# Mutating a nanobody against an Erwiniaceae DUF4354 domain-containing protein

The target, a DUF4354 domain-containing protein from Erwiniaceae: MKRNQLALFFTAILSFSAVAAKTDSIAVIATQQEIGSISTGAKQVFTKRFEVTLANLSDKAINLRNLCLTALSPDDKRFKLDTVDDALLSGQLPAQGNHKGLAIFSADDASVYQAVIVKISDSCQ

The starting nanobody binder, numbered sequentially along the chain: QLQLVESGGGLVQAGGSMRLSCAASRNISDLIMGWHRQAPGKQRELVAKILGDVTYYADSVKGRFTISRDNTKNTVYLQMNSLKVEDTAVYYCAANGVGGKPTYWGQGTQVTVSS

Predicted complex (target, then binder):
């Protein structure tokens, strides 16, 4: 009873305050490129490089500040961004324009080699 | 070379609905597909765009129009609901590479909304 009543109330409030995220009109195209690994002492870091294009489908410029990229494998495992070209994620993304650059994702094992999708969000970690 | 052919236009009463189709001559999965319209005496304007699962709508049609695609048929659709007389225009299907101006245009289909 309390759980159901609380969930319904909060769900209604969240739906009422749903504001379109600025990323809703950004399409992400990612082309898989090189995989690799880097060994430092006993530690090994596995990498996968993508060529990424961010396309703004809207008629308004979008500020890319505080947005982040995440790579995902088909089973929805997430991989952190290791290195990214400054031109890809900096400044304004013009109305109906695009930014293109390289992005490298990493993991402590070879599971990152299975990454096939790149997403953009405002929920950075 | 890409050819785009619109269909589905015609005459409809205000408040009515109509669906436009745009058949492409080859695979369009990596292209930005869109609909534009040109009313008499006005400049051509963007109506909607789609790439993958990401869509965009002009403010004048948001909530009334829906762009969608069928990858197996290389076809893009524009579902137009709650039509108004000001929606009267020639509607053009358009395609381009990522982030650019449309590079390919269909010949257009007339939509006429009568009061």
């Amino acid at each position: 009873m309390k759980r159901n009543q609380l969930a319904l109330f909060f769900t209604a409030i969240l739906s009422f305050s749903a504001v379109a995220a600025k990323t809703d009109s950004i399409a992400v195209i990612a082309t898989q490129q090189e995989i690799g690994s880097i060994s430092t002492g006993a530690k090994q870091v596995f990498t996968k490089r993508f060529e990424v294009t961010l396309a703004n489908l809207s008629d308004k410029a979008i500020n890319l500040r505080n947005l982040c990229l995440t790579a995902l494998s088909p089973d929805d495992k997430r991989f952190k961004l290791d290195t990214v070209d400054d031109a890809l994620l900096s400044g304004q993304l013009p109305a109906q324009g695009n930014h293109k650059g390289l992005a490298i994702f990493s993991a402590d094992d070879a599971s990152v080699y299975q990454a096939v999708i790149v997403k953009i969000s405002d929920s950075c970690q | 070379q890409l050819q785009l052919v619109e269909s589905g236009g015609g005459l409809v009463q205000a408040g009515g609905s109509m669906r436009l189709s745009c058949a492409a001559s080859r695979n369009i999965s990596d292209l930005i597909m869109g609909w534009h319209r040109q009313a008499p005496g006005k400049q051509r304007e963007l109506v909607a765009k789609i790439l993958g699962d990401v869509t965009y709508y002009a403010d004048s049609v948001k909530g009334r129009f829906t762009i969608s695609r069928d990858n197996t048929k290389n076809t893009v659709y524009l579902q137009m609901n709650s039509l108004k007389v000001e929606d009267t225009a020639v509607y053009y299907c358009a395609a381009n590479g990522v982030g650019g101006k449309p590079t390919y245009w269909g010949q257009g289909t007339q939509v006429t909304v009568s009061s």

All structures and binding outcomes here were predicted by computer, not measured.

## CDR2 and CDR3

The first candidate changed the binder's Val54 to Gln, Thr55 to Leu, Tyr56 to Leu and Gly99 to Gln. In the modelled complex, it bound far less favorably than the starting design, which remained the running best. Val54 had rested against target Ser25, Ile26, Ala27 and Leu57. Tyr56 had lain along target Leu57, Ser58 and Asp59, hydrogen bonding to the aspartate, which a leucine side chain cannot do. The other two positions only grazed the target, making 54 and 56 the likelier culprits, but the variant had no reliable pose to inspect.

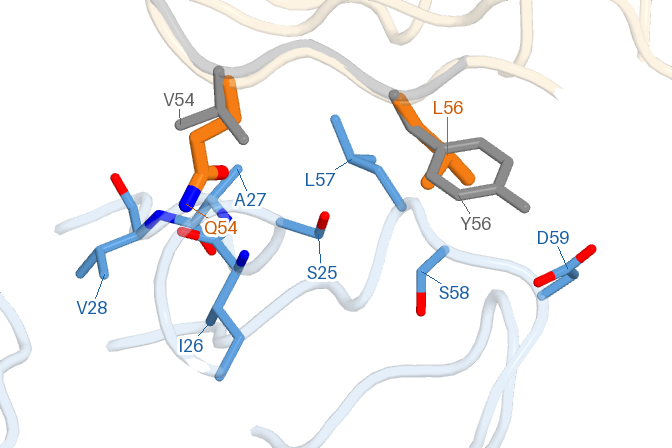
Val54 to Gln and Tyr56 to Leu overlaid on the earlier pose, with old side chains gray, new ones orange and target residues, including Ala27, Leu57 and Asp59, blue. Here and below, any dashes link polar atoms that lie close in one sampled model; only those that persist from model to model count as bonds in the text.

Changing Leu51 to Val and Gly99 to Ser resulted in a predicted loss of binding. Leu51 had sat against target Ala27 and Ile29, a nonpolar patch on a strand. Valine is one carbon shorter and may have fallen short of it, although the binding mode was uncertain and the serine could also have contributed.

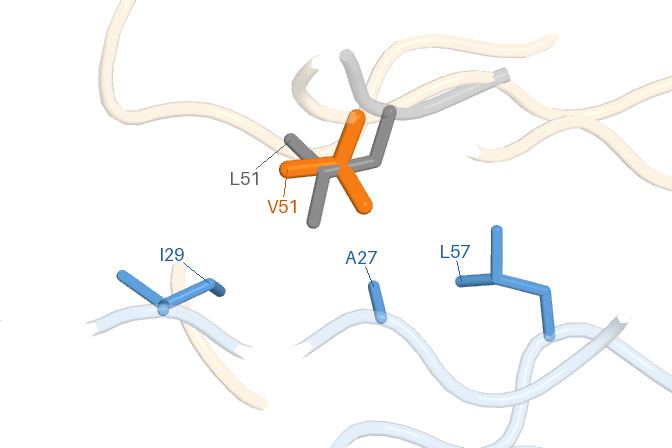
Leu51 to Val beside target Ala27, Ile29 and Leu57.

With Ile50 to Ala and Gly99 to Leu, computed affinity improved over the running best, and both mutations were carried forward. Position 50 brushed target Leu57 before and after. Gly99 had only skimmed target Asn98, whereas leucine also reached lightly to target Thr53 and Lys100. A little extra contact with the threonine methyl and the lysine's carbon chain may have helped, but neither mutation was tested alone.

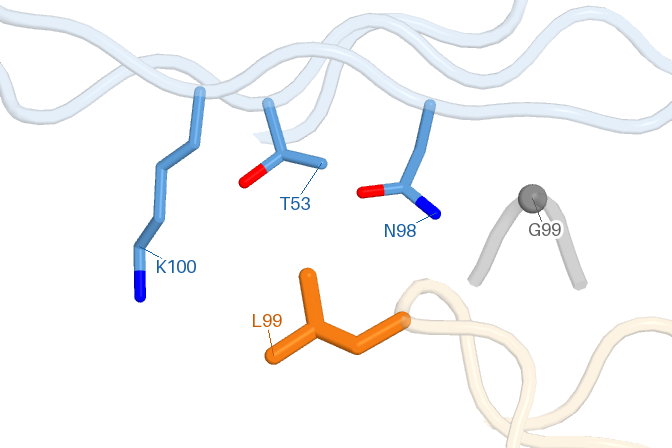
Gly99 to Leu near target Thr53, Asn98 and Lys100, with the old binder laid onto the new pose.

Tyr56 to Arg with Leu99 to Ile seemed to diminish predicted affinity sharply. Arginine might look like a natural partner for target Asp59, but the tyrosine had offered both a hydrogen bond to it and a flat ring against the target's Leu57 to Asp59 loop. No dependable pose emerged. Losing the ring plausibly mattered more than reshaping the lightly engaged residue 99.

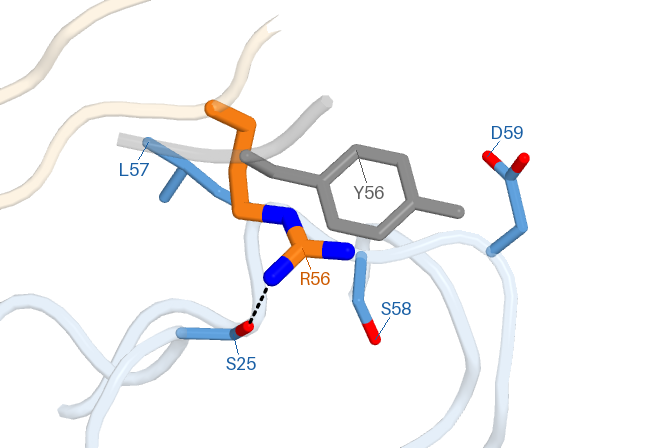
Tyr56 to Arg beside target Ser25, Leu57, Ser58 and Asp59.

Checked in silico, Val54 to His with Val98 to Thr looked like a major downgrade. Val54 had nestled between target Leu57 and the Ser25 to Ala27 stretch. Val98 had touched target Ile29 and Thr53 and made a backbone hydrogen bond to target Asn98. Both mutations brought polar atoms to largely nonpolar contacts, and histidine added bulk, either of which could explain why the variant found no clear placement.

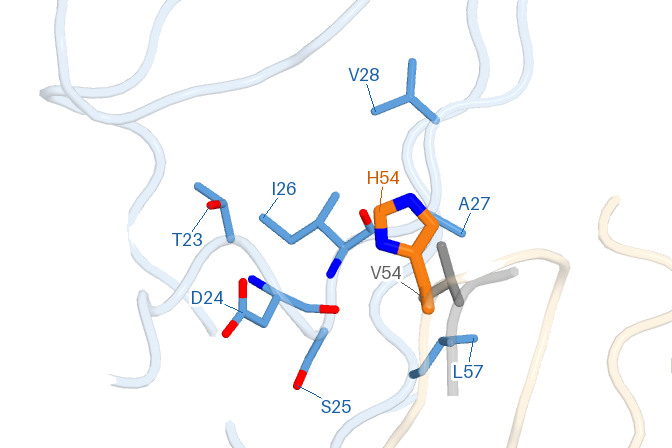
Val54 to His near the target's Thr23 to Val28 stretch and Leu57.

After Tyr56 to Gln and Val98 to Trp, the binder was predicted to hold the target far more loosely than the running best did. Glutamine can hydrogen bond but has no ring to lay on target Leu57, and tryptophan may have been too large for valine's place by target Ile29 and Thr53. Without a trustworthy structure, both remained inferences.

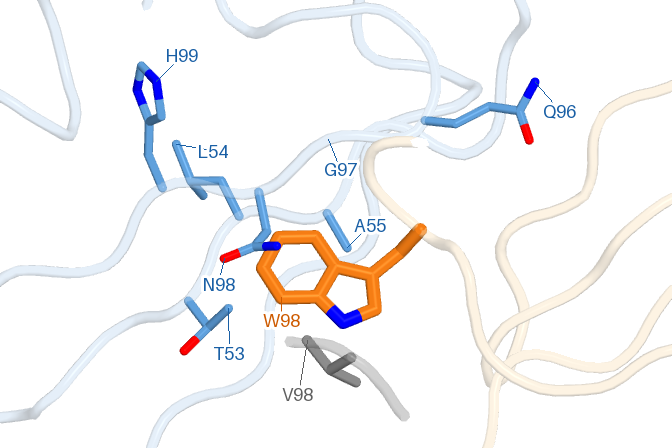
Val98 to Trp overlaid on the earlier pose, near target Thr53, Ala55, Gln96 and Asn98.

In the modelled complex, the candidate with Tyr56 to Arg and Val98 to Gln bound much less favorably than the running best. It gave up the tyrosine's fit against target Leu57 and Asp59 and put an amide where valine had met target Ile29, and its pose was unresolved. Arg56 had now fared badly with two different partners, suggesting that charge could not substitute for the ring.

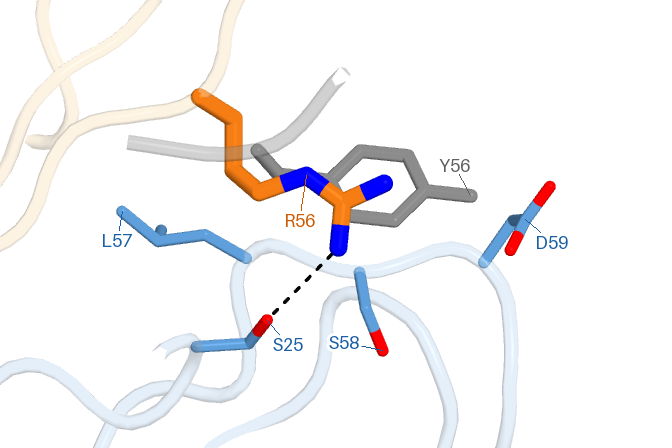
Tyr56 to Arg with target Ser25 and the Leu57 to Asp59 loop.

Were the binder to take on Lys49 to Val and Leu51 to Met, the prediction was a large loss of binding. Lys49 had hydrogen bonded to target Gln96, and valine has neither the reach nor the side-chain donor. Methionine stays nonpolar but is more flexible than the leucine that had covered target Ala27 and Ile29. No convincing complex formed to show which mattered more.

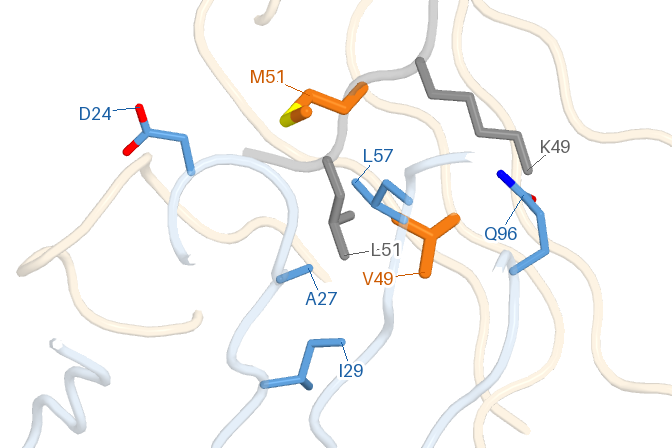
Leu51 to Met and Lys49 to Val near target Ala27, Ile29, Leu57 and Gln96.

For Val54 to His with Tyr56 to Trp, computed affinity declined steeply relative to the running best. Both original residues had leaned on target Leu57, so enlarging them together may have crowded that spot. Tryptophan also lacks the tyrosine hydroxyl, the likely partner of target Asp59. The new contacts could not be established, but keeping position 56 aromatic was not enough in this pairing.

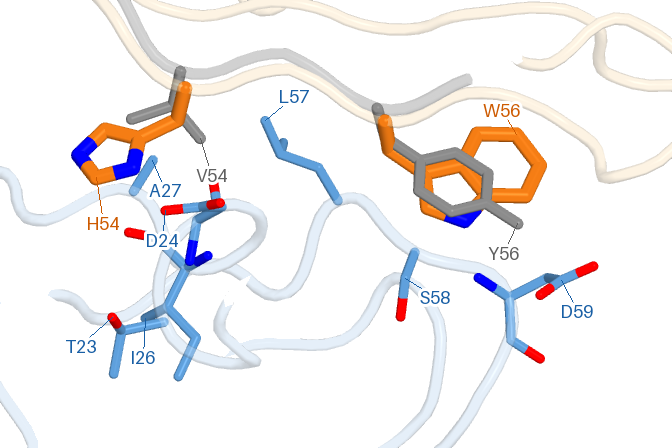
Val54 to His and Tyr56 to Trp near target Ile26, Ala27, Leu57 and Asp59.

## CDR1 and the surface around target Leu57 and Ile29

Ile32 to Val with Leu99 to Asp appeared to diminish modelled affinity. Val32 still rested on target Leu57, as isoleucine had. Asp99 kept only a faint touch on target Asn98, losing those with target Thr53 and Lys100. Despite the opposite charges, no salt bridge to the lysine appeared, which hinted that nonpolar contact suited this edge better. The smaller residue 32 may also have cost something.

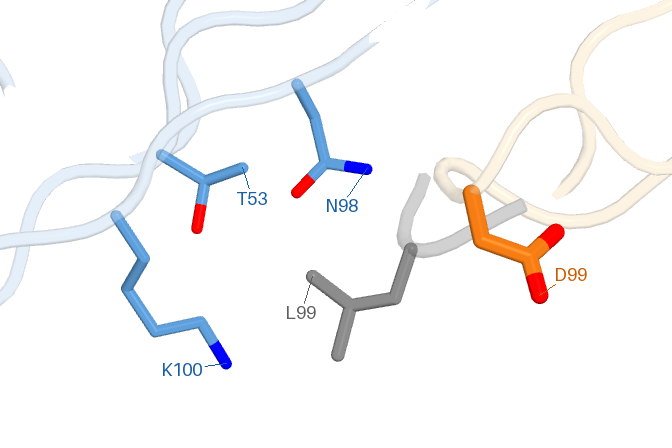
Leu99 to Asp beside target Thr53, Asn98 and Lys100.

On a computational check, Ile32 to Met with Leu99 to Ser looked like a severe downgrade. Methionine replaced a branched side chain on target Leu57 with a longer, floppier one, and serine was probably too short to reach target Thr53 and Lys100 as leucine had. The variant could not be placed with confidence.

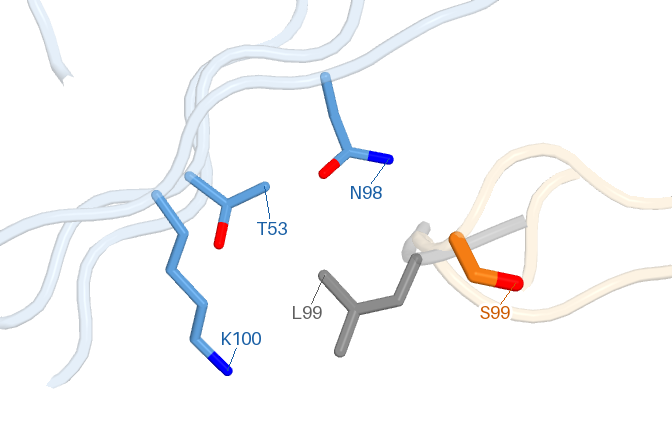
Leu99 to Ser near target Thr53, Asn98 and Lys100.

After Lys49 to Val, Leu51 to Asn, Tyr56 to Glu and Leu99 to Tyr, the binder's expected grip was far looser than that of the running best. This removed the donor to target Gln96, the leucine on target Ala27 and Ile29, and the ring on target Leu57. Glutamate may also have been repelled by target Asp59. With so much changed and no settled pose, little could be learned about Tyr99.

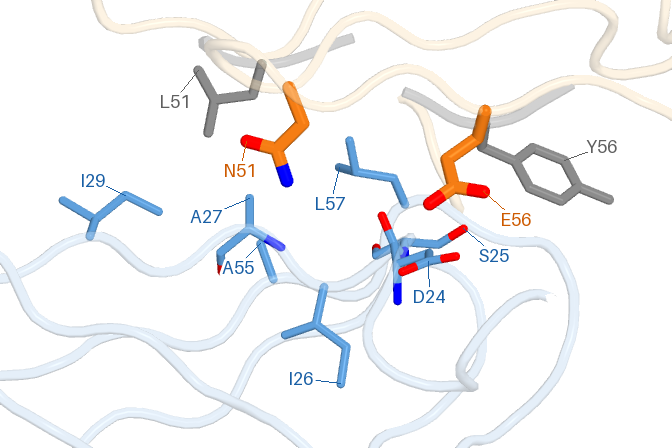
Tyr56 to Glu and Leu51 to Asn overlaid on the earlier pose, near target Ser25, Ala27, Ile29 and Leu57.

The next candidate combined Ile32 to Val, Leu51 to Asp, Val98 to Leu and Leu99 to Glu, and when modelled it bound far less favorably than the running best. Leu51 and Val98 had shared target Ile29. Burying a carboxylate against such a residue strips away its water without supplying a partner, so Asp51 was a reasonable suspect, though no credible structure was available to support that.

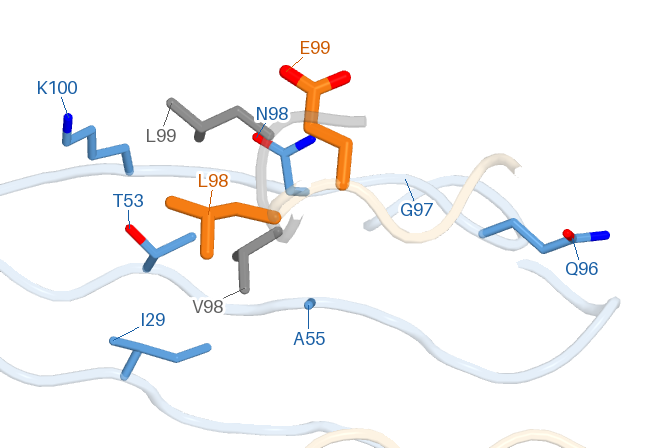
Val98 to Leu and Leu99 to Glu overlaid on the earlier pose, near target Ile29, Thr53, Asn98 and Lys100.

## The target's Ile26 to Ile29 strand and the surrounding binder loops

Taking on Gly52 to Leu and Tyr57 to Asn gave the binder a predicted improvement in binding, and both mutations joined the running best. Neither position had made steady contact before. Leu52 now brushed target Val28 and Ile29, Asn57 stayed clear, and the binder's Leu51 gained contact with target Leu57. The leucine may have extended the nonpolar patch and nudged its neighbor, but an indirect effect of Asn57 could not be excluded.

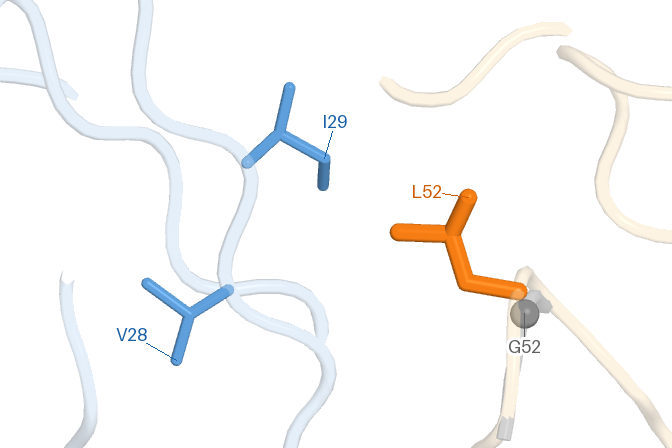
Gly52 to Leu beside target Val28 and Ile29.

Ile32 to Phe with Ala50 to Trp seemed to cut predicted affinity drastically. Ile32 had pressed on target Leu57, while Ala50 only just reached it. Two large aromatic groups near the same leucine probably needed more room than was available, and the variant had no well-defined binding mode.

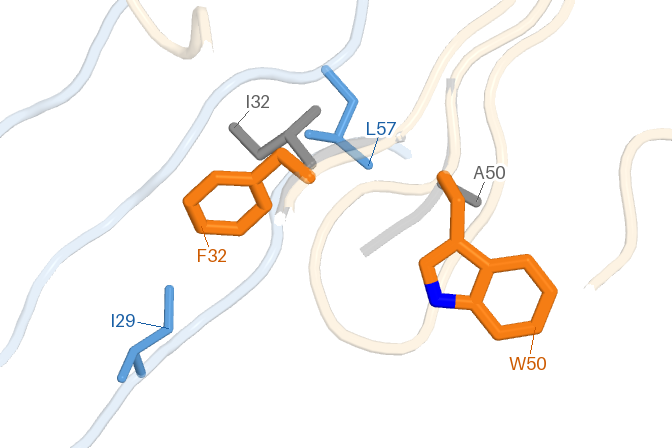
Ile32 to Phe and Ala50 to Trp overlaid on the earlier pose, with target Ile29 and Leu57.

Evaluated in silico, Leu51 to Trp with Val98 to Tyr looked like a big step down. Leu51 had been touching target Ala27, Ile29 and Leu57, and Val98 target Ile29 and Thr53. Where compact side chains already meet the surface, larger rings can prop the partners apart. That reading fitted, although the new geometry was too uncertain to confirm it.

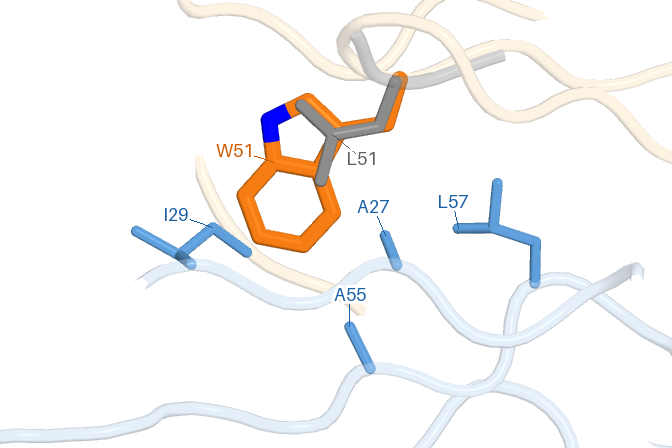
Leu51 to Trp among target Ala27, Ile29, Ala55 and Leu57.

After its Ser29 to Ala, Ala50 to Ile, Gly100 to Ala and Pro102 to Glu mutations, the binder was predicted to hold on more tightly than the running best, and all four were kept. The restored Ile50 grazed target Leu57 just as alanine had, and the other three made no lasting contact before or after. The contacts did not explain this gain. It did suggest that alanine at 50 had not been essential.

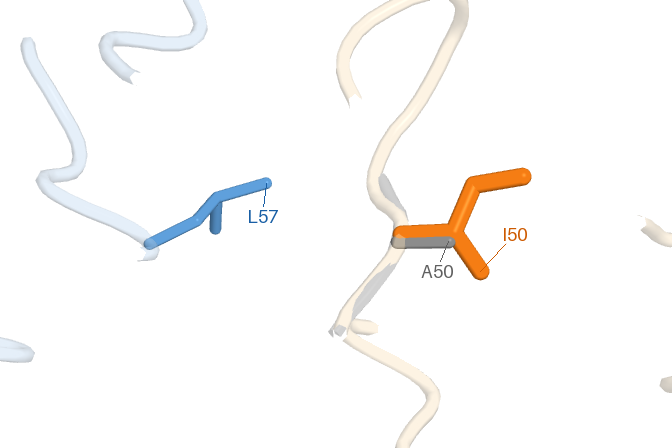
Ala50 to Ile next to target Leu57.

Mutating Lys49 to Glu and Val98 to Gln led to a heavy loss of computed binding. Charged glutamate cannot donate the hydrogen bond that lysine had made to target Gln96. Val98 had lain against target Ile29 with a backbone hydrogen bond to target Asn98, and a longer, polar side chain may have unsettled both. No reliable arrangement was found.

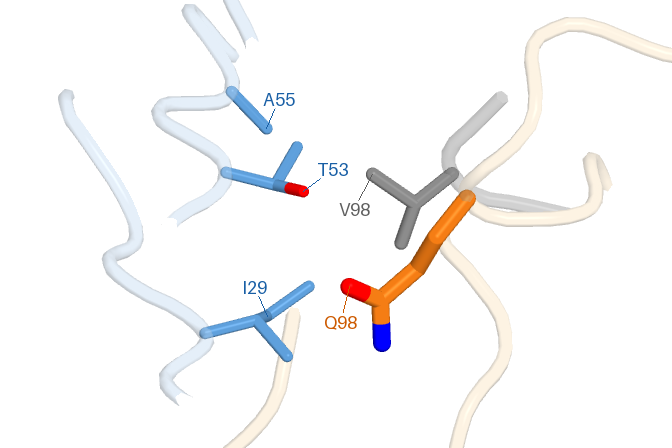
Val98 to Gln overlaid on the earlier pose, near target Ile29, Thr53 and Ala55.

In the modelled complex, the variant with Val54 to Ile and Ala100 to Asp bound less favorably than the running best and was not kept. Ile54 met the same target residues as valine (Ser25, Ile26, Ala27 and Leu57), and binder position 100 still made no steady contact. The extra carbon or the new charge could have been responsible, but the contacts gave no answer.

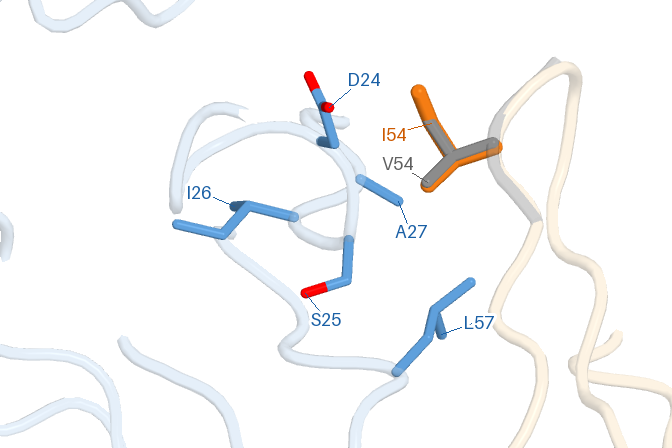
Val54 to Ile beside the target's Asp24 to Ala27 stretch and Leu57.

## The whole interface

The best design overall: QLQLVESGGGLVQAGGSMRLSCAASRNIADLIMGWHRQAPGKQRELVAKILLDVTYNADSVKGRFTISRDNTKNTVYLQMNSLKVEDTAVYYCAANGVLAKETYWGQGTQVTVSS

It differed from the start by Ser29 to Ala, Gly52 to Leu, Tyr57 to Asn, Gly99 to Leu, Gly100 to Ala and Pro102 to Glu. Its predicted binding was far better than the starting design's, with moderate confidence in the modelled interface.

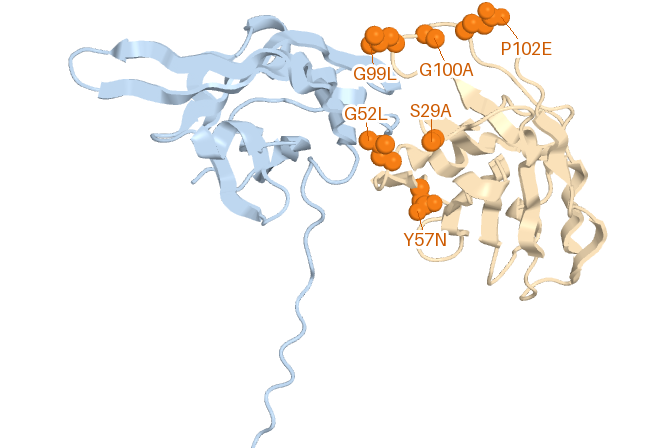
The final complex, with the target pale blue, the binder pale orange and side chains that differ from the start as orange spheres.

The predictions favored medium-sized aliphatic side chains over the target's nonpolar patch: binder Ile32 on target Leu57, Leu51 on target Ala27 and Leu57, Val54 between target Leu57 and the Ser25 to Ala27 stretch, and Val98 on target Ile29. Hydrogen bonds accompanied that packing, from Lys49 to target Gln96, from Tyr56 to target Asp59, and through a backbone link between Val98 and target Asn98. The tyrosine also covered target Ser25, Leu57 and Ser58. Every candidate that altered any of these six binder residues fared worse, although mutations always came in groups, so no single requirement was isolated.

The predicted gains came with changes around that core, including leucines in place of glycines at 52 and 99, the latter ending up against target Lys100. The predictions therefore favored keeping the core and adding modest nonpolar contact at its rim. They disfavored bulky rings or polar groups at the aliphatic positions, replacement of Lys49 or Tyr56, and trading a packed side chain for a charge merely because an opposite charge lay nearby.